# Substitutions in a minibinder for a methyltransferase DNA-binding domain protein

The target is a methylated-DNA-[protein]-cysteine S-methyltransferase DNA-binding domain-containing protein from Planctomycetota, or possibly one domain of it.

Target sequence: MASTRAAEVAEVLWELKRAGKVATYTAIARRAGFSAGANGRAMKACLKTIRRDWPHLQWWRAISDDKTVKAGGEQEGHLKEIGIEPSGDPQDGRASLIVEDEAVMNWEAAEETEAAELG

Starting 93-residue minibinder: SNSLEDLPEKERRKVIRIILAAREAKASGLKDDNLFALSRLVQYYLEKHRKEFAGPLDEKKLRKFFQKFFKKYGIPFDEEAWKVVLKEARKAQ

This is the structural model for those sequences.
Amino acid sequence: MASTRAAEVAEVLWELKRAGKVATYTAIARRAGFSAGANGRAMKACLKTIRRDWPHLQWWRAISDDKTVKAGGEQEGHLKEIGIEPSGDPQDGRASLIVEDEAVMNWEAAEETEAAELG
Amino acid sequence: SNSLEDLPEKERRKVIRIILAAREAKASGLKDDNLFALSRLVQYYLEKHRKEFAGPLDEKKLRKFFQKFFKKYGIPFDEEAWKVVLKEARKAQ
């Protein structure tokens, strides 16, 4: 189908990449027009597809709603490179993230800029 | 005729955002980002014009439509752009 769930999420990740921001599974799913599902299952499925089919998009900008990552994993490494650091020691193999407000995507501000370019 | 003017405001903003991002990605040498943006534009317009492109795939009509559209909005229409158009059109069959 022309407009799949994974393709809609990919477009949102592309918005995040261009803005240099991150967003939670719930926020991304809402932007893409669906629910992330129990424990983010629907979002995780989309991210698996995106990592395979659109590797140039930065799947790791999608953060679980509890703001944790696999300790020492690939996502943690990417987030550290843009200044999002883990907090304290890992718990059950997962590191909690320090996510400052300015690192989180603000679609209202981005849409105001694009509205000014209309016409 | 400017097809952007015929779009509802929310759809128009989305399409303009993708057009601008495609041009920026091309100018910056970001090939994968550019091709992704082109695929989203093509997918969107094939859906919008579903009845016009109904039936067997007409490559000449398809090429003429997107070549005109890309030219109007400053998006280069090279061989890779044409491959994206064909790929999306075949998926829509």
């Amino acid at each position: 189908m022309a407009s799949t769930r994974a393709a809609e999420v990919a477009e949102v990740l592309w918005e995040l990449k261009r803005a240099g921001k991150v967003a939670t599974y719930t926020a991304i799913a809402r932007r893409a027009g669906f629910s992330a599902g129990a424990n983010g299952r629907a979002m995780k499925a989309c991210l698996k597809t995106i990592r395979r089919d659109w590797p140039h998009l930065q799947w790791w900008r999608a953060i679980s709603d509890d703001k944790t990552v696999k300790a020492g994993g690939e996502q943690e490494g990417h987030l550290k490179e843009i200044g999002i650091e883990p907090s304290g020691d890992p718990q059950d193999g997962r590191a909690s993230l320090i996510v400052e407000d300015e690192a989180v995507m603000n679609w209202e501000a981005a849409e105001e800029t694009e509205a000014a370019e209309l016409g | 005729s400017n097809s952007l003017e015929d779009l509802p405001e929310k759809e128009r903003r989305k399409v303009i955002r993708i057009i601008l991002a495609a041009r920026e990605a091309k100018a910056s040498g970001l090939k994968d980002d550019n091709l992704f943006a082109l695929s989203r534009l093509v997918q969107y317009y094939l859906e919008k014009h579903r009845k016009e492109f109904a039936g067997p795939l007409d490559e000449k009509k398809l090429r003429k439509f997107f070549q005109k559209f890309f030219k109007k909005y400053g998006i280069p229409f090279d061989e890779e752009a044409w491959k994206v158009v064909l790929k999306e059109a075949r998926k829509a069959q």

The target site has an aromatic and hydrophobic patch formed by A10, W14, W54, H56 and L57. With it come acidic E8, E11, E15 and E114, and basic K17, R18 and R31. The binder meets this surface with its first two helices.

All structures and changes in binding described here come from computation, not experiment. Each design makes substitutions in the running best binder, initially the starting sequence, and is compared with it.

## Design 1: R17E and A21V

R17E with A21V is predicted to destabilize the complex greatly. In helix 1, binder R17 forms salt bridges with target E15 and E114, despite lying near target R18 and R31. Binder A21 rests against target W14 and R18. The variant has no reliable pose, so its contacts are unknown, but glutamate may repel the acidic partners, and valine may crowd its neighbours.

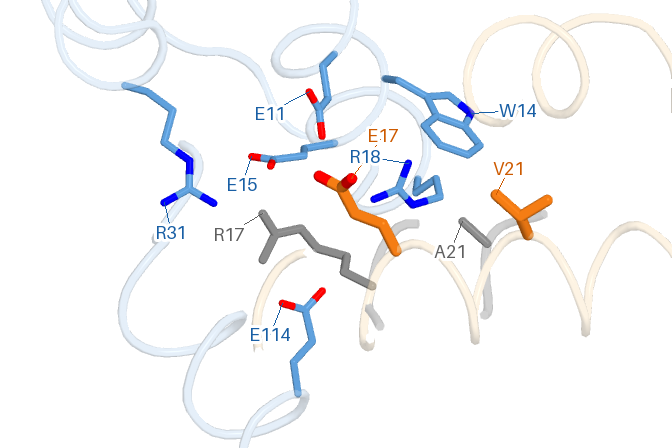
R17E and A21V overlaid on the earlier pose, with old side chains gray, new ones orange, and target residues, including W14, E15, R18 and E114, blue. In every panel, a dashed line is a polar contact in that particular model; the text counts only contacts that most of the models share.

## Design 2: D32L and E52K

The predicted effect of D32L with E52K is strongly negative. In helix 2, binder D32 lies against target H56, while binder E52 makes no lasting contact. No clear binding arrangement emerges. Leucine may suit the histidine less well than aspartate does, though both substitutions also make the binder more positive.

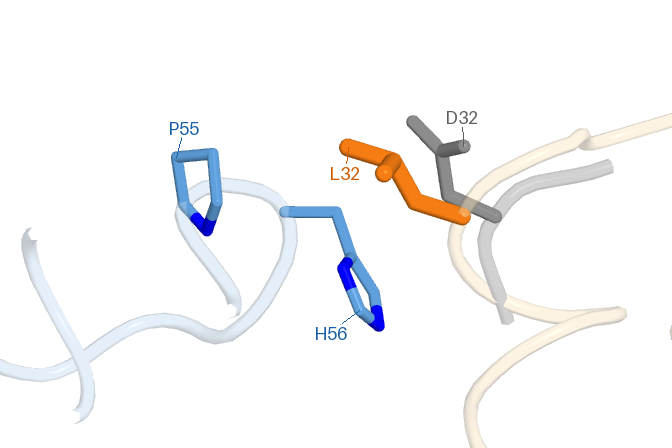
D32L overlaid on the earlier pose, beside target P55 and H56.

## Design 3: R13A and F36L

With R13A and F36L, the binder is predicted to bind far more weakly. Binder R13 only grazes target A115, but binder F36 nestles among target A10, E11, W14, W54, H56 and L57. The new contacts are unresolved; leucine plausibly fills this patch less well than a broad aromatic ring.

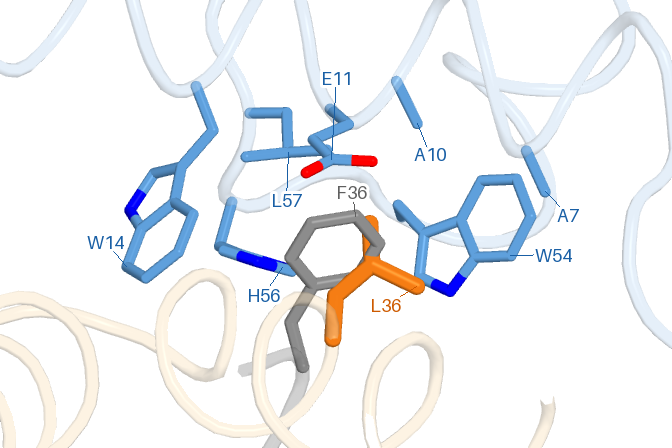
F36L overlaid on the earlier pose, among target W14, W54, H56 and L57.

## Design 4: D32T and R40W

D32T with R40W is expected to reduce affinity. Binder R40, in helix 2, touches target A7 and pairs with target E8 and E11. Tryptophan cannot form those salt bridges, and threonine may alter the contact with target H56. The variant's placement is uncertain, and either change could be responsible.

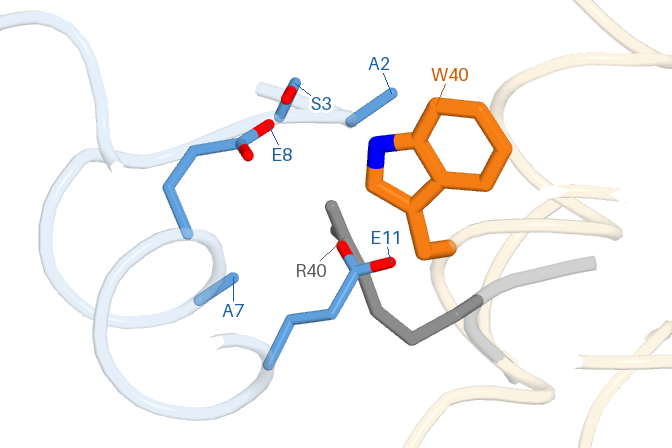
R40W overlaid on the earlier pose, near target A7, E8 and E11.

## Design 5: D32E and F36V

Combining D32E and F36V is predicted to destabilize the complex severely. Glutamate keeps the charge that lay beside target H56, whereas valine removes the ring from the aromatic patch and is less favorable in a helix. No dependable pose results, but together with design 3 this suggests that binder position 36 needs a large side chain.

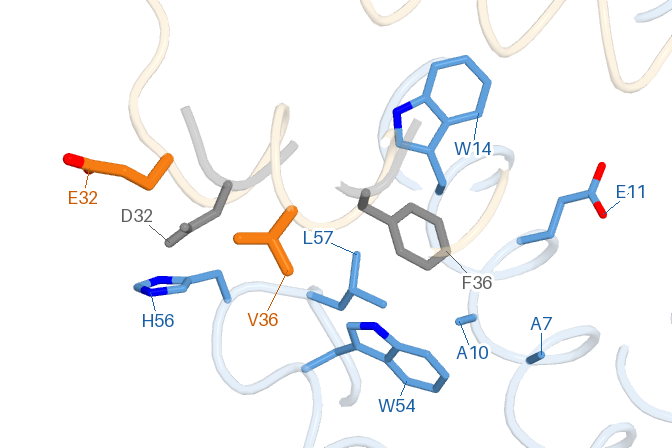
F36V and D32E with target W14, W54, H56 and L57.

## Design 6: L20A and R40Q

For L20A with R40Q, the predicted effect is strongly negative. Binder L20, in helix 1, only brushes target E117, and glutamine gives up the salt bridges to target E8 and E11. With the new geometry undetermined, the loss of charge cannot be separated from the loss of leucine's bulk.

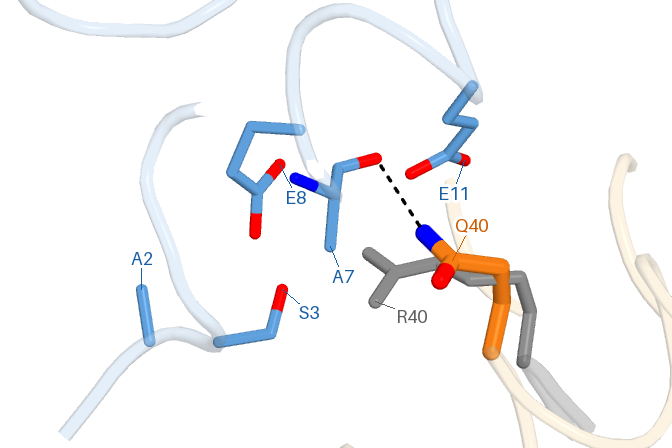
R40Q with target A7, E8 and E11.

## Design 7: L20N and D33N

L20N with D33N is expected to reduce affinity sharply. Binder D33, in helix 2, sits against target W14 and forms a salt bridge with target K17. Asparagine has a similar shape but no charge, so losing that pairing is a plausible cause. The variant cannot be placed reliably, and a polar residue at binder position 20 may also contribute.

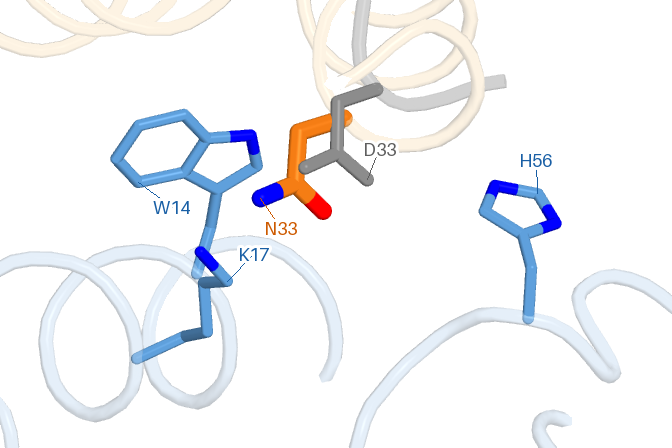
D33N with target W14, K17 and H56.

## Design 8: D32E and R40K

The binder carrying D32E and R40K is predicted to bind more weakly. Binder E32 still meets target H56, and binder D33 gains packing against target K17. However, binder K40 only skims target A7 and E11, without arginine's salt bridges, and binder K14 loses its bridge to target E8. Conserving a charge does not guarantee conserving its interactions.

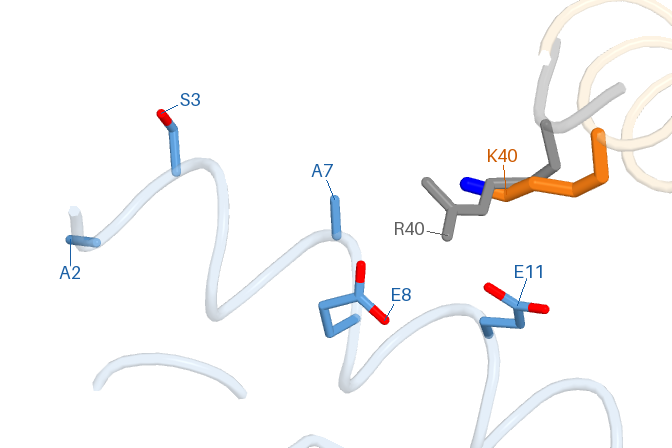
R40K with target A7, E8 and E11.

## Design 9: R12Q and K14E

R12Q with K14E is predicted to destabilize the complex greatly. In helix 1, binder R12 has no steady partner, but binder K14 pairs with target E8 and E11. Although no trustworthy pose shows it, repulsion between the new glutamate and these acids is the likeliest explanation.

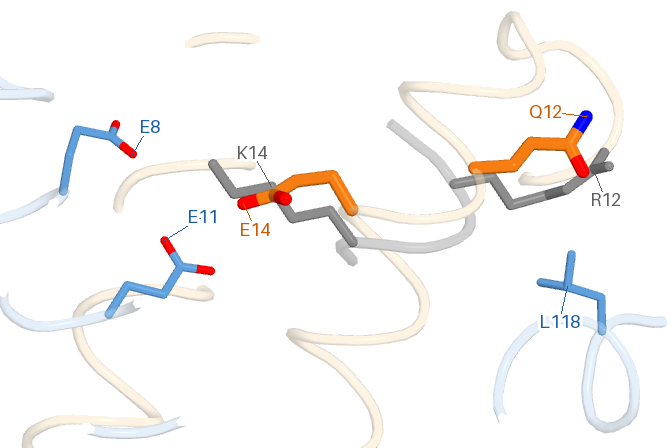
K14E and R12Q overlaid on the earlier pose, with target E8, E11 and L118.

## Design 10: I18R and D32L

The predicted effect of I18R with D32L is large and negative. Binder I18, in helix 1, lightly touches target E11. Arginine could in principle pair with that acid, but no settled arrangement appears. As in design 2, leucine replaces the aspartate beside target H56, which casts suspicion on D32L without isolating it.

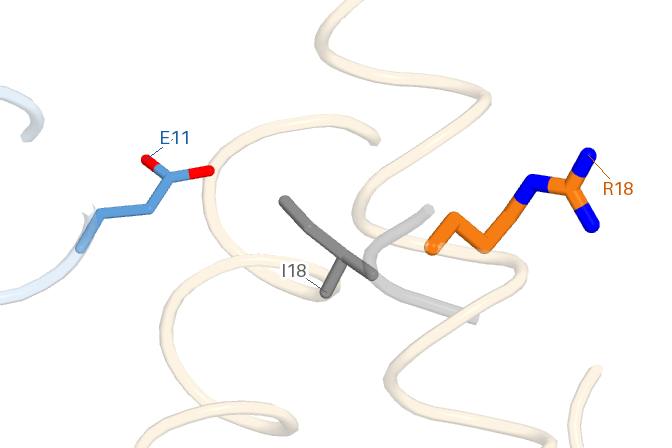
I18R overlaid on the earlier pose, beside target E11.

## Design 11: A22P and E47G

A22P with E47G is expected to reduce affinity greatly. Binder A22 scarcely reaches target W14, binder E47 has no persistent contact, and the variant's pose is unclear, so contacts explain little. Proline disrupts helical hydrogen bonding and glycine loosens a backbone, so both binding helices may be weakened.

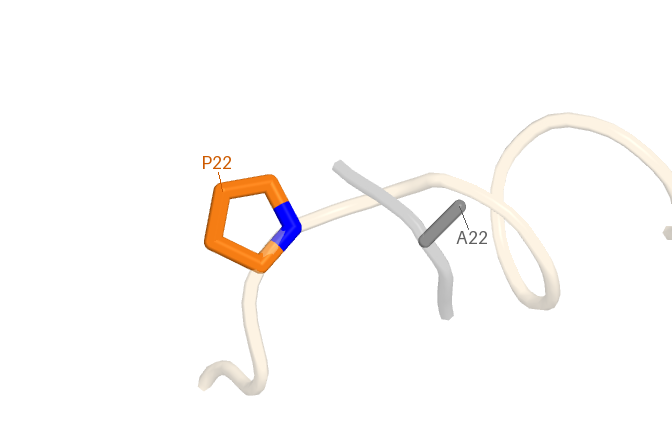
A22P overlaid on the earlier pose, with no target residue close enough to draw.

## Design 12: R13F and D33S

With R13F and D33S, the binder is predicted to bind much more weakly. Binder R13, in helix 1, has only a marginal contact with target A115, while serine removes the charge that pairs with target K17. The new contacts are unknown, but the result agrees with design 7 in suggesting a role for binder D33.

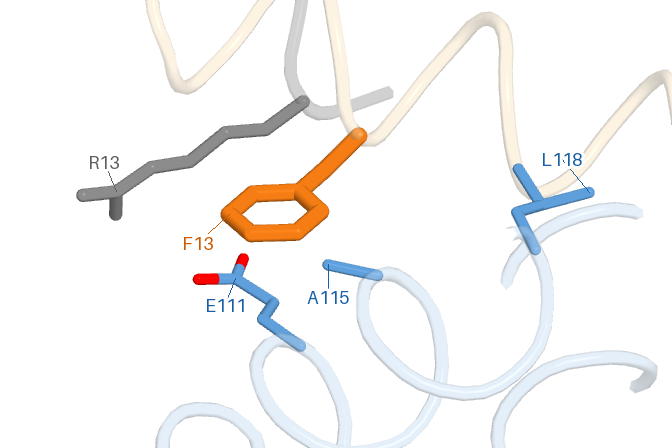
R13F with target E111, A115 and L118.

## Design 13: A37L and Y45Q

A37L with Y45Q is predicted to stabilize the complex greatly. Binder position 37, in helix 2, contacts target W14 before and after, while position 45 makes no steady contact in either form. Binder R17 gains packing against target W14, and binder A21 loses its contact with target R18. Leucine probably covers the tryptophan more fully than alanine, although Y45Q may contribute indirectly. Both substitutions enter the running best.

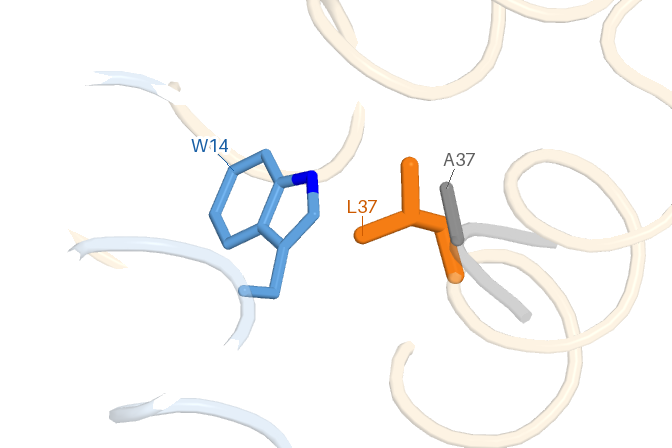
A37L with target W14.

## Design 14: K14I and L46H

Adding K14I and L46H has a strongly negative predicted effect. Isoleucine cannot keep binder K14's salt bridges to target E8 and E11, and no reliable pose remains. This echoes design 9, now without charge reversal. Binder L46 has no regular target contact, but histidine there might disturb the binder's fold.

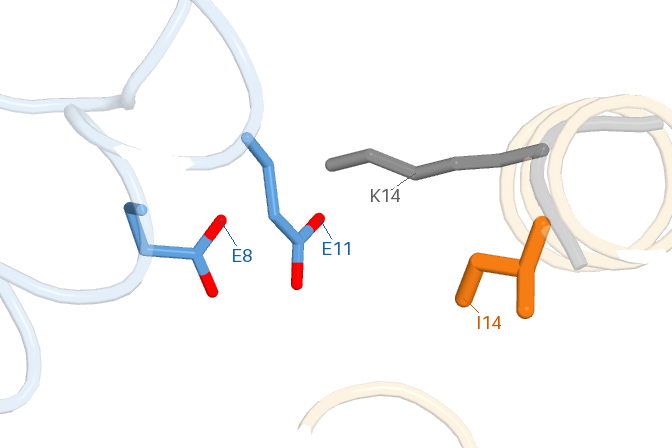
K14I with target E8 and E11.

## Design 15: I18V and R40N

I18V with R40N is expected to enhance affinity greatly. Binder V18 lacks isoleucine's faint contact with target E11. In the running best, binder R40 hydrogen-bonds to target S3, touches A7 and bridges to E8 and E11; binder N40 instead lies against target E11 and hydrogen-bonds to it. Binder K10 gains a salt bridge with target E8, and binder D33 gains a hydrogen bond and packing with target W14.

These gains may outweigh the lost bridges. Tryptophan, glutamine and lysine at position 40 come with other companion substitutions and without L37, so asparagine's own advantage remains uncertain. Both substitutions are carried into the running best.

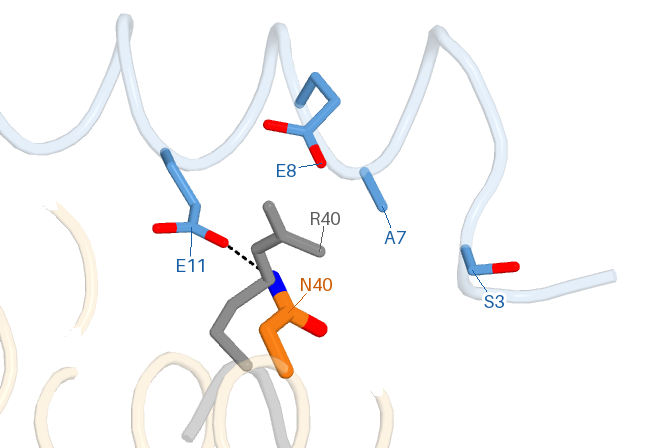
R40N with target S3, A7, E8 and E11.

## Design 16: R23Y and E24D

R23Y with E24D is predicted to destabilize the complex severely. In helix 1, binder R23 hydrogen-bonds to the backbone of target E117, and binder E24 lies against target R18 in a salt bridge. The variant has no well-defined placement. Tyrosine may miss the backbone bond, and the shorter aspartate may not reach the arginine.

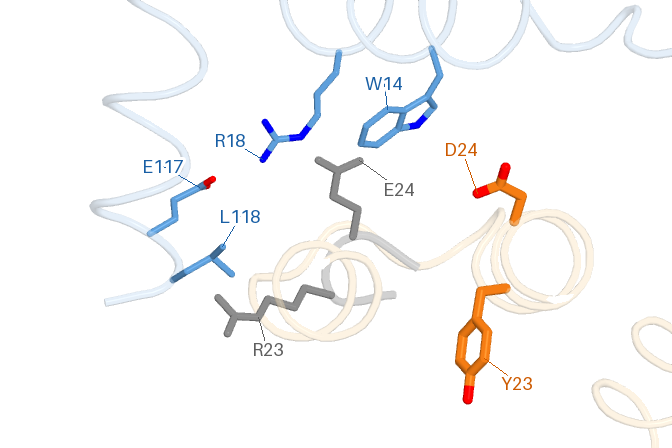
E24D and R23Y overlaid on the earlier pose, with target W14, R18, E117 and L118.

## The overall best and the target's preferences

Design 15 is the overall best. It carries I18V, A37L, R40N and Y45Q and is predicted to bind far more tightly than the start.

Final sequence: SNSLEDLPEKERRKVIRVILAAREAKASGLKDDNLFLLSNLVQYQLEKHRKEFAGPLDEKKLRKFFQKFFKKYGIPFDEEAWKVVLKEARKAQ

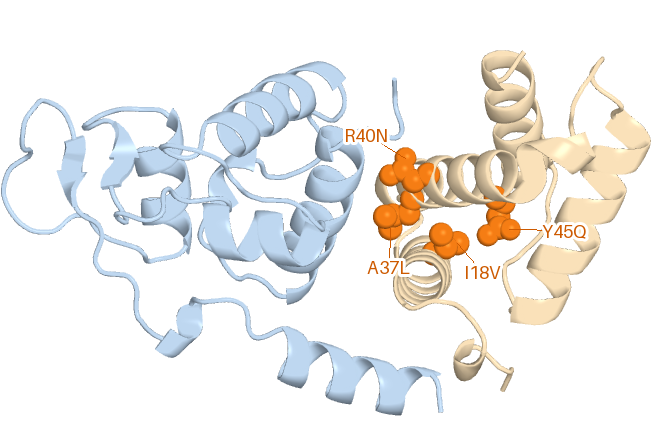
The final complex, with the target pale blue, the binder pale orange, and side chains that differ from the start as orange spheres.

Because the substitutions come in pairs, preferences at single positions are inferred. The predictions favor a hydrophobic centre on the binder: aromatic F36 against target W54, H56 and L57, with L37 and small A21 against target W14.

Around it, they favor complementary polar groups. Binder K10, K14 and R17 supply positive charge to the cluster of target E8, E11 and E15, and binder N40 offers target E11 a neutral hydrogen bond. Acidic binder E24, D32 and D33 meet target R18, H56 and K17 respectively, while binder R23 reaches the target backbone at E117.

The predictions argue against shrinking binder F36, removing the charge of binder K14 or D33, reversing that of binder R17, and putting proline or glycine into the binding helices. Even substitutions that preserve charge call for care when they change a side chain's reach.